# Substitutions in a helical minibinder against a bacterial DUF2383 protein

The starting design was an 81-residue minibinder of three helices, and it had no reliably predicted position on its target, a bacterial DUF2383 domain-containing protein. All structures and effects on binding described here were inferred from computational predictions, not measured.

Target sequence: MTNDHTINLLRECSAGAKMAARSIDEVMGKVKDESLAKTLAASRENHEKLGDETRKELEARGSKTAEPALMAKGMSWMKTNMTLAVGADDAAIADLITDGCTMGIKSLSRYVNKNPEAEHKAKSLANSLVGLEEKLAHDLRAYL

Starting binder: SDEQRLIRLAEELVALVKTRDPSPATKARVSSLFDQILESVRRAPSVDDEDFDQWRDFLARVRGFVNRHFARLDAEQALSN

Co-folded model of the target and the binder:
């Protein structure tokens, strides 16, 4: 039986991957340093690939992807637009994205813990997404 | 809905900050909007205590960014006079 824990975790991975890609898209046009832009672009691509994988796993189980929570989208949009409105530089962008990574790591980790009966594949995808957030936060240190 | 209200409040807040107007009236409205946004998050039925703490901390950082922005605008105005 595909249990609720598996679907819950896969849907949160889908939402998380979409949120991360959206956050990067929102700032990409304002990034000045080419190396930072390449770092963000590579991370965006990896989040998109993980999102595609979560979509396939959901479809195999008769489910659909989830959109990021409306509150999360609103808060992310507000943080991004405030940062850019105050004349953000690359360091402010790096700080903004790092903040989002930290929130994503916490949220996804809590979902893994709350859904202990999820299938191994779903847990593996969730942990992979956490890994992407950790790598991005690490890579952004040079720009803070 | 609470979510739709949150979005409207956030949009109004961003619009006010984009005007680059550090007047007392704007600062008061911005402060009020931050308070209303936090209240909306507190009331949301899908938000548990840990989620609320995370959102409160996030909002505090955003408020700090905005306050520093207004302080810079005030300083620029004083130098122009």
């Amino acid at each position: 039986m595909t249990n609720d824990h598996t679907i819950n975790l896969l849907r949160e991975c889908s939402a998380g991957a979409k949120m991360a890609a959206r956050s990067i898209d929102e700032v990409m046009g304002k990034v000045k340093d080419e190396s930072l832009a390449k770092t963000l672009a590579a991370s965006r691509e990896n989040h998109e690939k993980l999102g595609d994988e979560t979509r396939k796993e959901l479809e195999a189980r008769g489910s659909k992807t989830a959109e990021p929570a409306l509150m999360a989208k609103g808060m992310s949009w507000m943080k991004t637009n405030m940062t850019l409105a105050v004349g953000a530089d690359d360091a402010a962008i790096a700080d903004l994205i790092t903040d989002g990574c930290t929130m994503g790591i916490k949220s996804l980790s809590r979902y893994v813990n709350k859904n202990p009966e999820a299938e191994h594949k779903a847990k593996s995808l969730a942990n992979s997404l956490v890994g992407l957030e950790e790598k991005l936060a690490h890579d952004l240190r040079a720009y803070l | 809905s609470d979510e739709q209200r949150l979005i409207r409040l956030a949009e109004e807040l961003v619009a006010l900050v984009k005007t680059r107007d550090p007047s007392p009236a704007t600062k008061a409205r911005v402060s009020s909007l931050f308070d209303q946004i936090l209240e909306s998050v507190r009331r949301a039925p899908s938000v548990d205590d840990e989620d609320f703490d995370q959102w409160r901390d996030f909002l505090a950082r955003v408020r700090g960014f905005v306050n520093r922005h207004f302080a810079r605008l005030d300083a620029e105005q004083a130098l122009s006079n």

Each trial made substitutions in the current lead, meaning the best binder so far, and was judged against it.

## Trial 1: I37S

I37S replaced an isoleucine in the binder's second helix with a small polar serine. With the starting complex unsettled, I37 had no assignable partner. The substitution was predicted to be affinity-neutral and was not kept. The variant could not be placed either, so the comparison said little about this position.

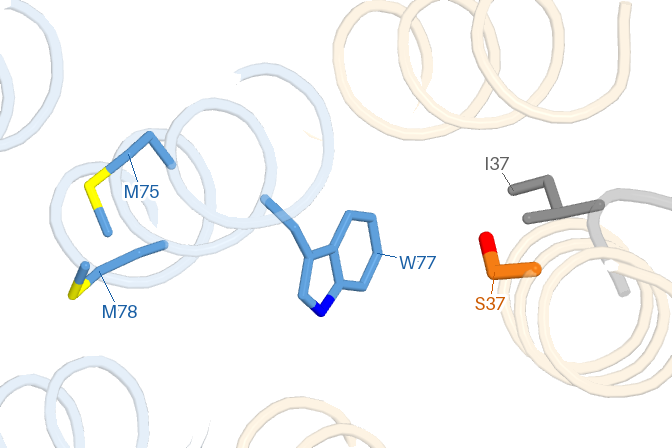
I37S near target M75, W77 and M78, with the old side chain in gray, the new one in orange and the target's residues in blue. The close-ups each come from a single predicted structure, whose polar contacts are dashed; only those that persist from model to model count as bonds in the text.

## Trial 2: E11K and F58M

E11K reversed a charge in helix 1, and F58M exchanged a rigid ring in helix 3 for a flexible chain. Neither old residue had dependable contacts. With both adopted, the target was predicted to be held more tightly, and this became the current lead.

The binder now took a defined position, with K11 against target W77 and M58 against target M75 and K79. Lysine can lie favorably along an indole ring, and methionine can mold itself to an uneven surface. Either could have helped, but their effects were not separated.

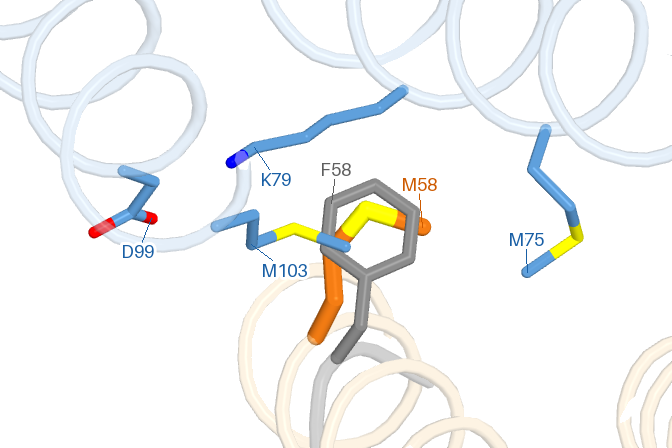
F58M with target M75, K79, D99 and M103.

## Trial 3: A44D and H69W

A44D put a charge on a loop residue that grazed target M71, while H69W enlarged a helix 3 residue resting on target V86. The pair was a predicted setback and was dropped. The binder's placement became uncertain, perhaps because aspartate was unwelcome beside methionine or because tryptophan was too bulky.

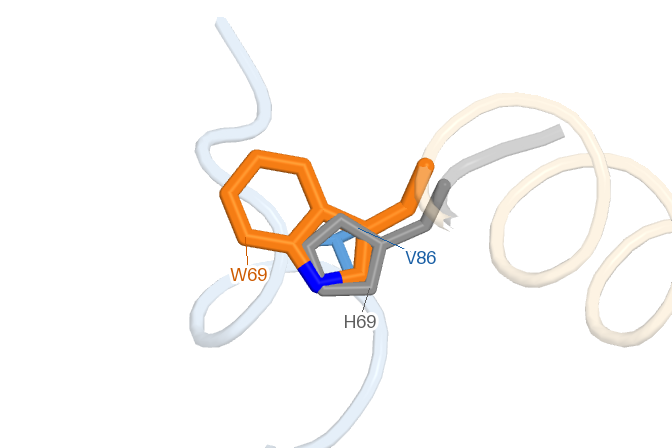
H69W beside target V86.

## Trial 4: E3N and V17I

Two changes were made to helix 1: E3N, where glutamate lay against target L70 and M71, and V17I, where valine met target M82. The computed outcome for binding was a decline, and the current lead stood. No dependable complex emerged. The shorter asparagine may have surrendered packing, or isoleucine's extra carbon may have fitted awkwardly.

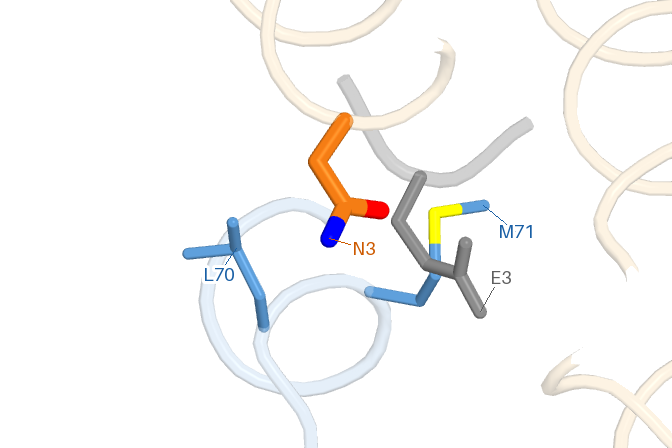
E3N with target L70 and M71.

## Trial 5: E3M and R72V

E3M made the side chain beside target L70 and M71 nonpolar, and R72V shortened a helix 3 residue that brushed target V86. The pair was modelled as affinity-neutral and was not carried forward.

M3 kept both partners, while V72 had no consistent one. Binder W55 shifted from target A72 to G74, and binder L6 and I7 lost target M75 and L70, respectively. Neither original charge appeared essential, and at position 3 a long side chain may have been enough.

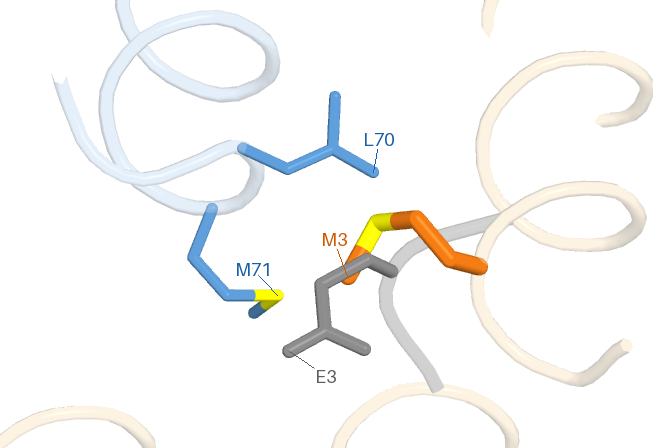
E3M with target L70 and M71.

## Trial 6: A10V and Q54V

A10V enlarged a helix 1 alanine tucked against target W77 and M78. Q54V replaced a helix 3 glutamine in light contact with target M103, K106 and R110. With these substitutions the target was expected to be held more weakly, so both were set aside.

The binder no longer settled in one place. Valine branches close to the backbone and suits helices less well than either original residue, but the cost could have arisen at either site.

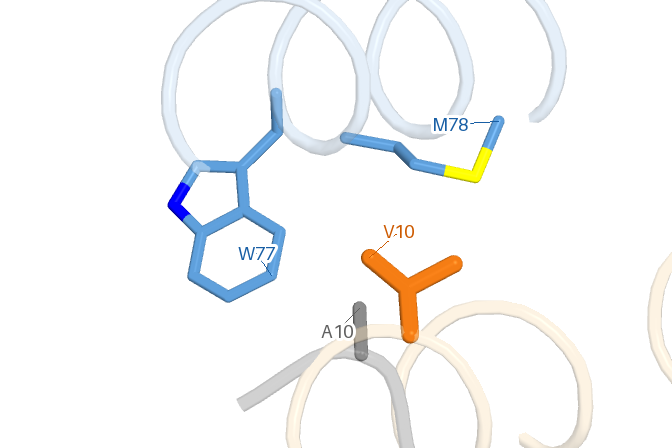
A10V with target W77 and M78.

## Trial 7: R61M and V66E

In helix 3, R61M removed an arginine that lay against target D99 and formed a salt bridge with it, and V66E replaced a valine touching target M82. Together they were a computed setback and were not kept. The complex lost its definition. Pressing a carboxylate against methionine seemed a plausible cause, although a contribution from R61M could not be excluded.

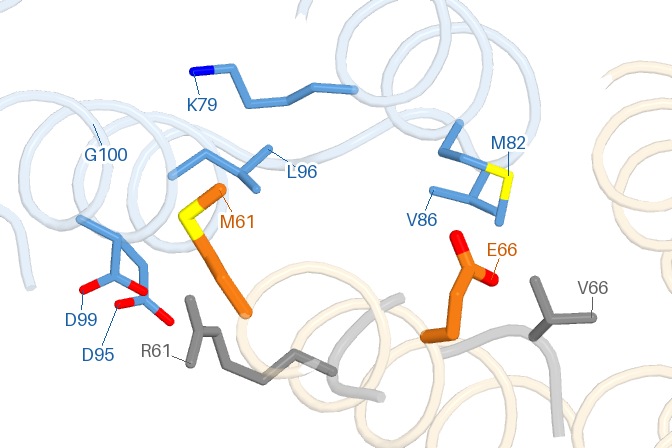
R61M and V66E among target residues including K79, M82, V86, D95 and D99.

## Trial 8: K11L and V17R

Helix 1 received K11L, at the contact with target W77, and V17R, at the contact with target M82. The outcome for predicted binding was a steep decline, leaving the current lead unchanged.

The variant had no trustworthy placement. A long, charged arginine was probably hard to accommodate on that nonpolar patch, and leucine could not offer the tryptophan ring a positive charge as lysine could.

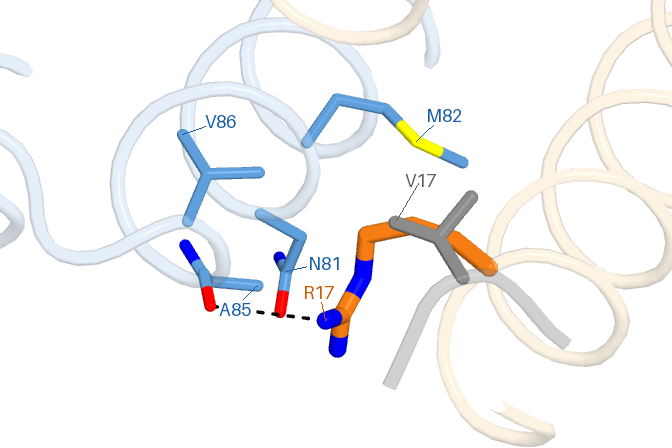
V17R with target N81, M82, A85 and V86.

## Trial 9: D2R and I7P

D2R changed a residue with no persistent target contact at the start of helix 1, and I7P replaced one that leaned on target L70. The pair was predicted to be affinity-reducing and was discarded. No contacts could be assigned with confidence. Proline lacks the amide hydrogen needed within a helix and may have distorted it, while losing an acidic residue near the helix's amino end could also have cost stability.

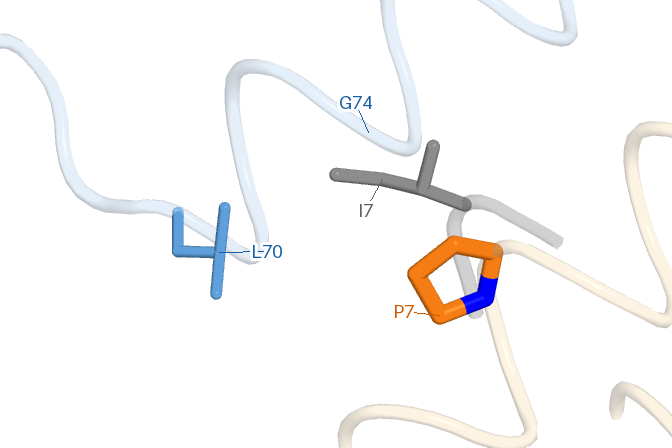
I7P with target L70 and G74.

## Trial 10: A10I

A10I, on its own, put a larger branched side chain where alanine met target W77 and M78. The modelled grip on the target was weaker, so alanine stayed. The binder's position again became unreliable. Isoleucine matched the nonpolar surroundings chemically, so the likelier difficulty was too much bulk where the helices approached closely.

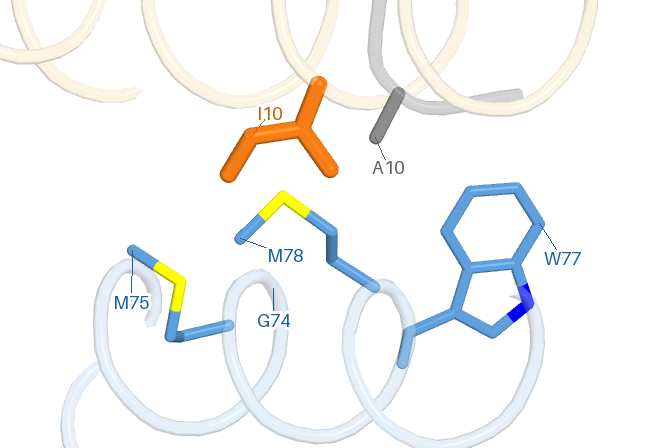
A10I with target G74, M75, W77 and M78.

## Trial 11: D51M

D51M replaced a helix 3 aspartate that formed a salt bridge with target R110. This was a predicted improvement and became the current lead.

M51 lay against target M71 and A72. Binder L13, V41 and Q54 gained contacts with target M78, M71 and M75, respectively, while binder E3, L6 and I7 lost theirs with target M71, M75 and L70. The interface seemed to have resettled around the target's methionines, where nonpolar packing was apparently worth more than the charge pair.

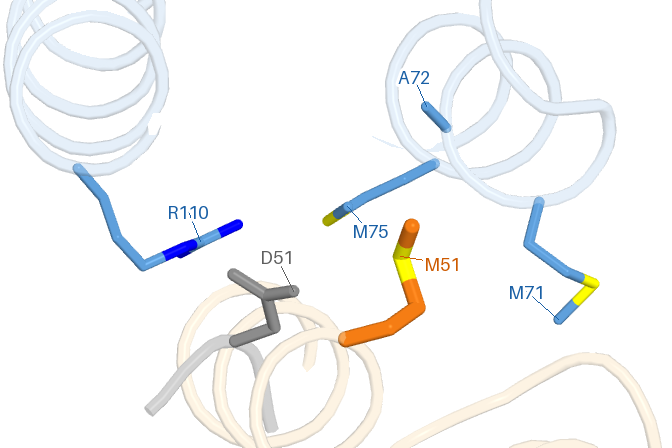
D51M with target M71, A72, M75 and R110.

## Trial 12: A10Y and M58Y

Two tyrosines were introduced: A10Y, where alanine now only skimmed target W77 and M78, and M58Y, where methionine nestled among target M75, M78 and K79. Computed binding declined sharply, and neither was retained. The binder could not be positioned reliably. Both sites faced the middle of the target helix, where a large, rigid ring could plausibly have pushed the partners apart.

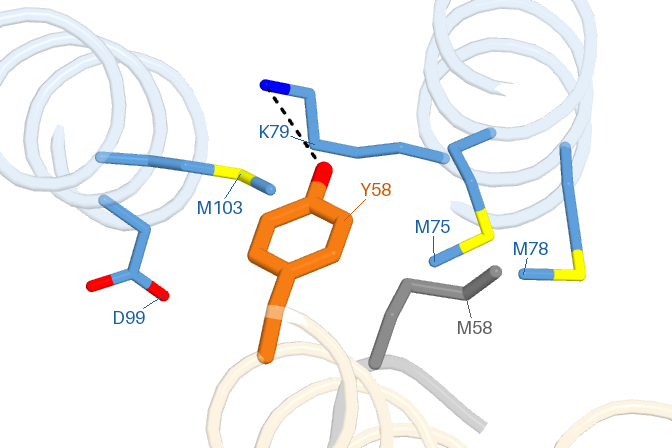
M58Y with target M75, M78, K79, D99 and M103.

## Trial 13: R61E

R61E reversed the charge of a helix 3 arginine that formed salt bridges with target D95 and D99. It was predicted to be strongly affinity-enhancing, and the variant became the current lead.

E61 paired with target K79 instead, although it remained close to both aspartates and their like charges. Binder V62 gained contact with target K79, and binder F65 with target M82 and T83. Engaging the lysine may have seated helix 3 better along the main target helix, with the added packing outweighing the repulsion.

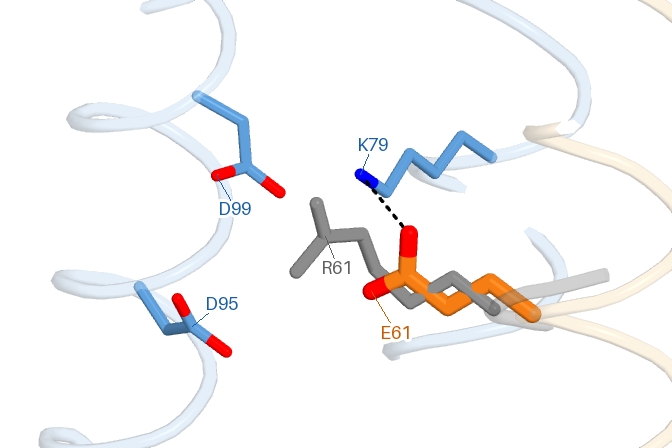
R61E with target K79, D95 and D99.

## Trial 14: V17F and W55T

V17F enlarged the valine touching target M82 and A85. W55T removed a helix 3 tryptophan that covered target M71, G74 and M75 and hydrogen-bonded to the backbone of M71. With this pair the target was predicted to be held far more weakly, and it was rejected.

F17 reached target M82 and V86, but T55 only grazed target M71 and M75, without the hydrogen bond. Binder V47 and M51 also lost target M71, and new contacts elsewhere, including binder A10 and V14 with target M78, did not compensate. Losing the tryptophan looked the likelier cause, though it was not tested alone.

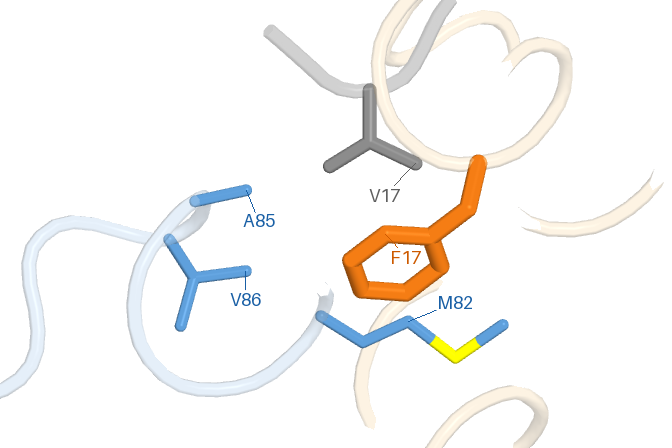
V17F with target M82, A85 and V86.

## Trial 15: A10V

A10V was now made alone, at an alanine lightly touching target W77 and M78. It amounted to a neutral change in predicted binding, and the current lead kept alanine.

V10 made fuller contact with both residues. Binder F34 and V66 gained target M78 and M82, respectively, while binder V17 and I37 lost target A85 and M78, so gains and losses may have cancelled. This cast some suspicion on Q54V in trial 6, although the interface had changed since then.

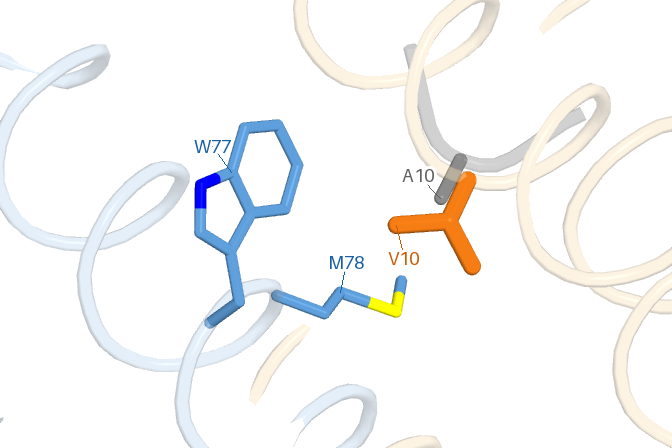
A10V beside target W77 and M78.

## Trial 16: L6A and H69L

L6A trimmed a helix 1 leucine resting on target M71, and H69L replaced the histidine against target V86. The outcome for modelled binding was an improvement, and both were kept.

A6 retained only a glancing contact with target M71, while L69 stayed against target V86. Binder E3, I7 and A10 gained contacts with target M71, G74 and M78, respectively, and binder E3, V17 and F65 lost target L70, A85 and M82. Alanine may have let helix 1 settle closer, and leucine may have suited the target's valine better, but neither could be credited separately.

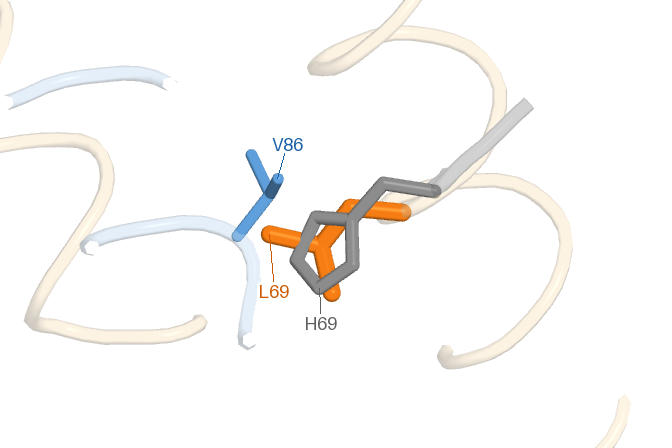
H69L beside target V86.

## The resulting design

The best design came from trial 16 and carried L6A, E11K, D51M, F58M, R61E and H69L. It ranked far above the start in predicted binding, with a confidently modelled interface.

Final binder: SDEQRAIRLAKELVALVKTRDPSPATKARVSSLFDQILESVRRAPSVDDEMFDQWRDMLAEVRGFVNRLFARLDAEQALSN

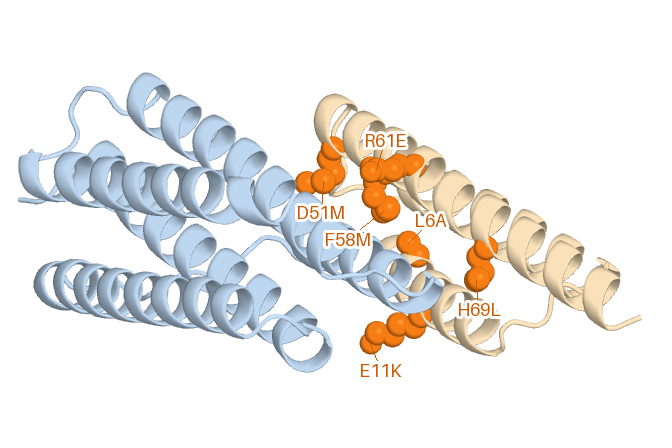
The final complex, with the target in pale blue, the binder in pale orange and the side chains that differ from the start as orange spheres.

## What this target wants from a binder

The predictions favored a largely nonpolar face, built mainly from binder helices 1 and 3, along the target's methionine-rich helix from L70 to V86. At one end, they favored binder M51 against target A72 and a tryptophan at 55 spanning target M71, G74 and M75. In the middle, flexible M58 and aliphatic L13, V14, V17, I37, L59, V62 and V66 of the binder surrounded target M78 and M82. At the other end, binder F65 and L69 covered target V86.

The best model also had alanines at binder positions 6 and 10 and a lysine at 11 beside target W77. The clearest single preferences were glutamate at 61, pairing with target K79, and methionine at 51, even though each gave up existing salt bridges.

The predictions argued against anything larger than valine at position 10. Less certainly, because the substitutions came in pairs, they disfavored shrinking W55, enlarging V17, proline at 7, tyrosine at 58, tryptophan at 69, and charged side chains facing target M82.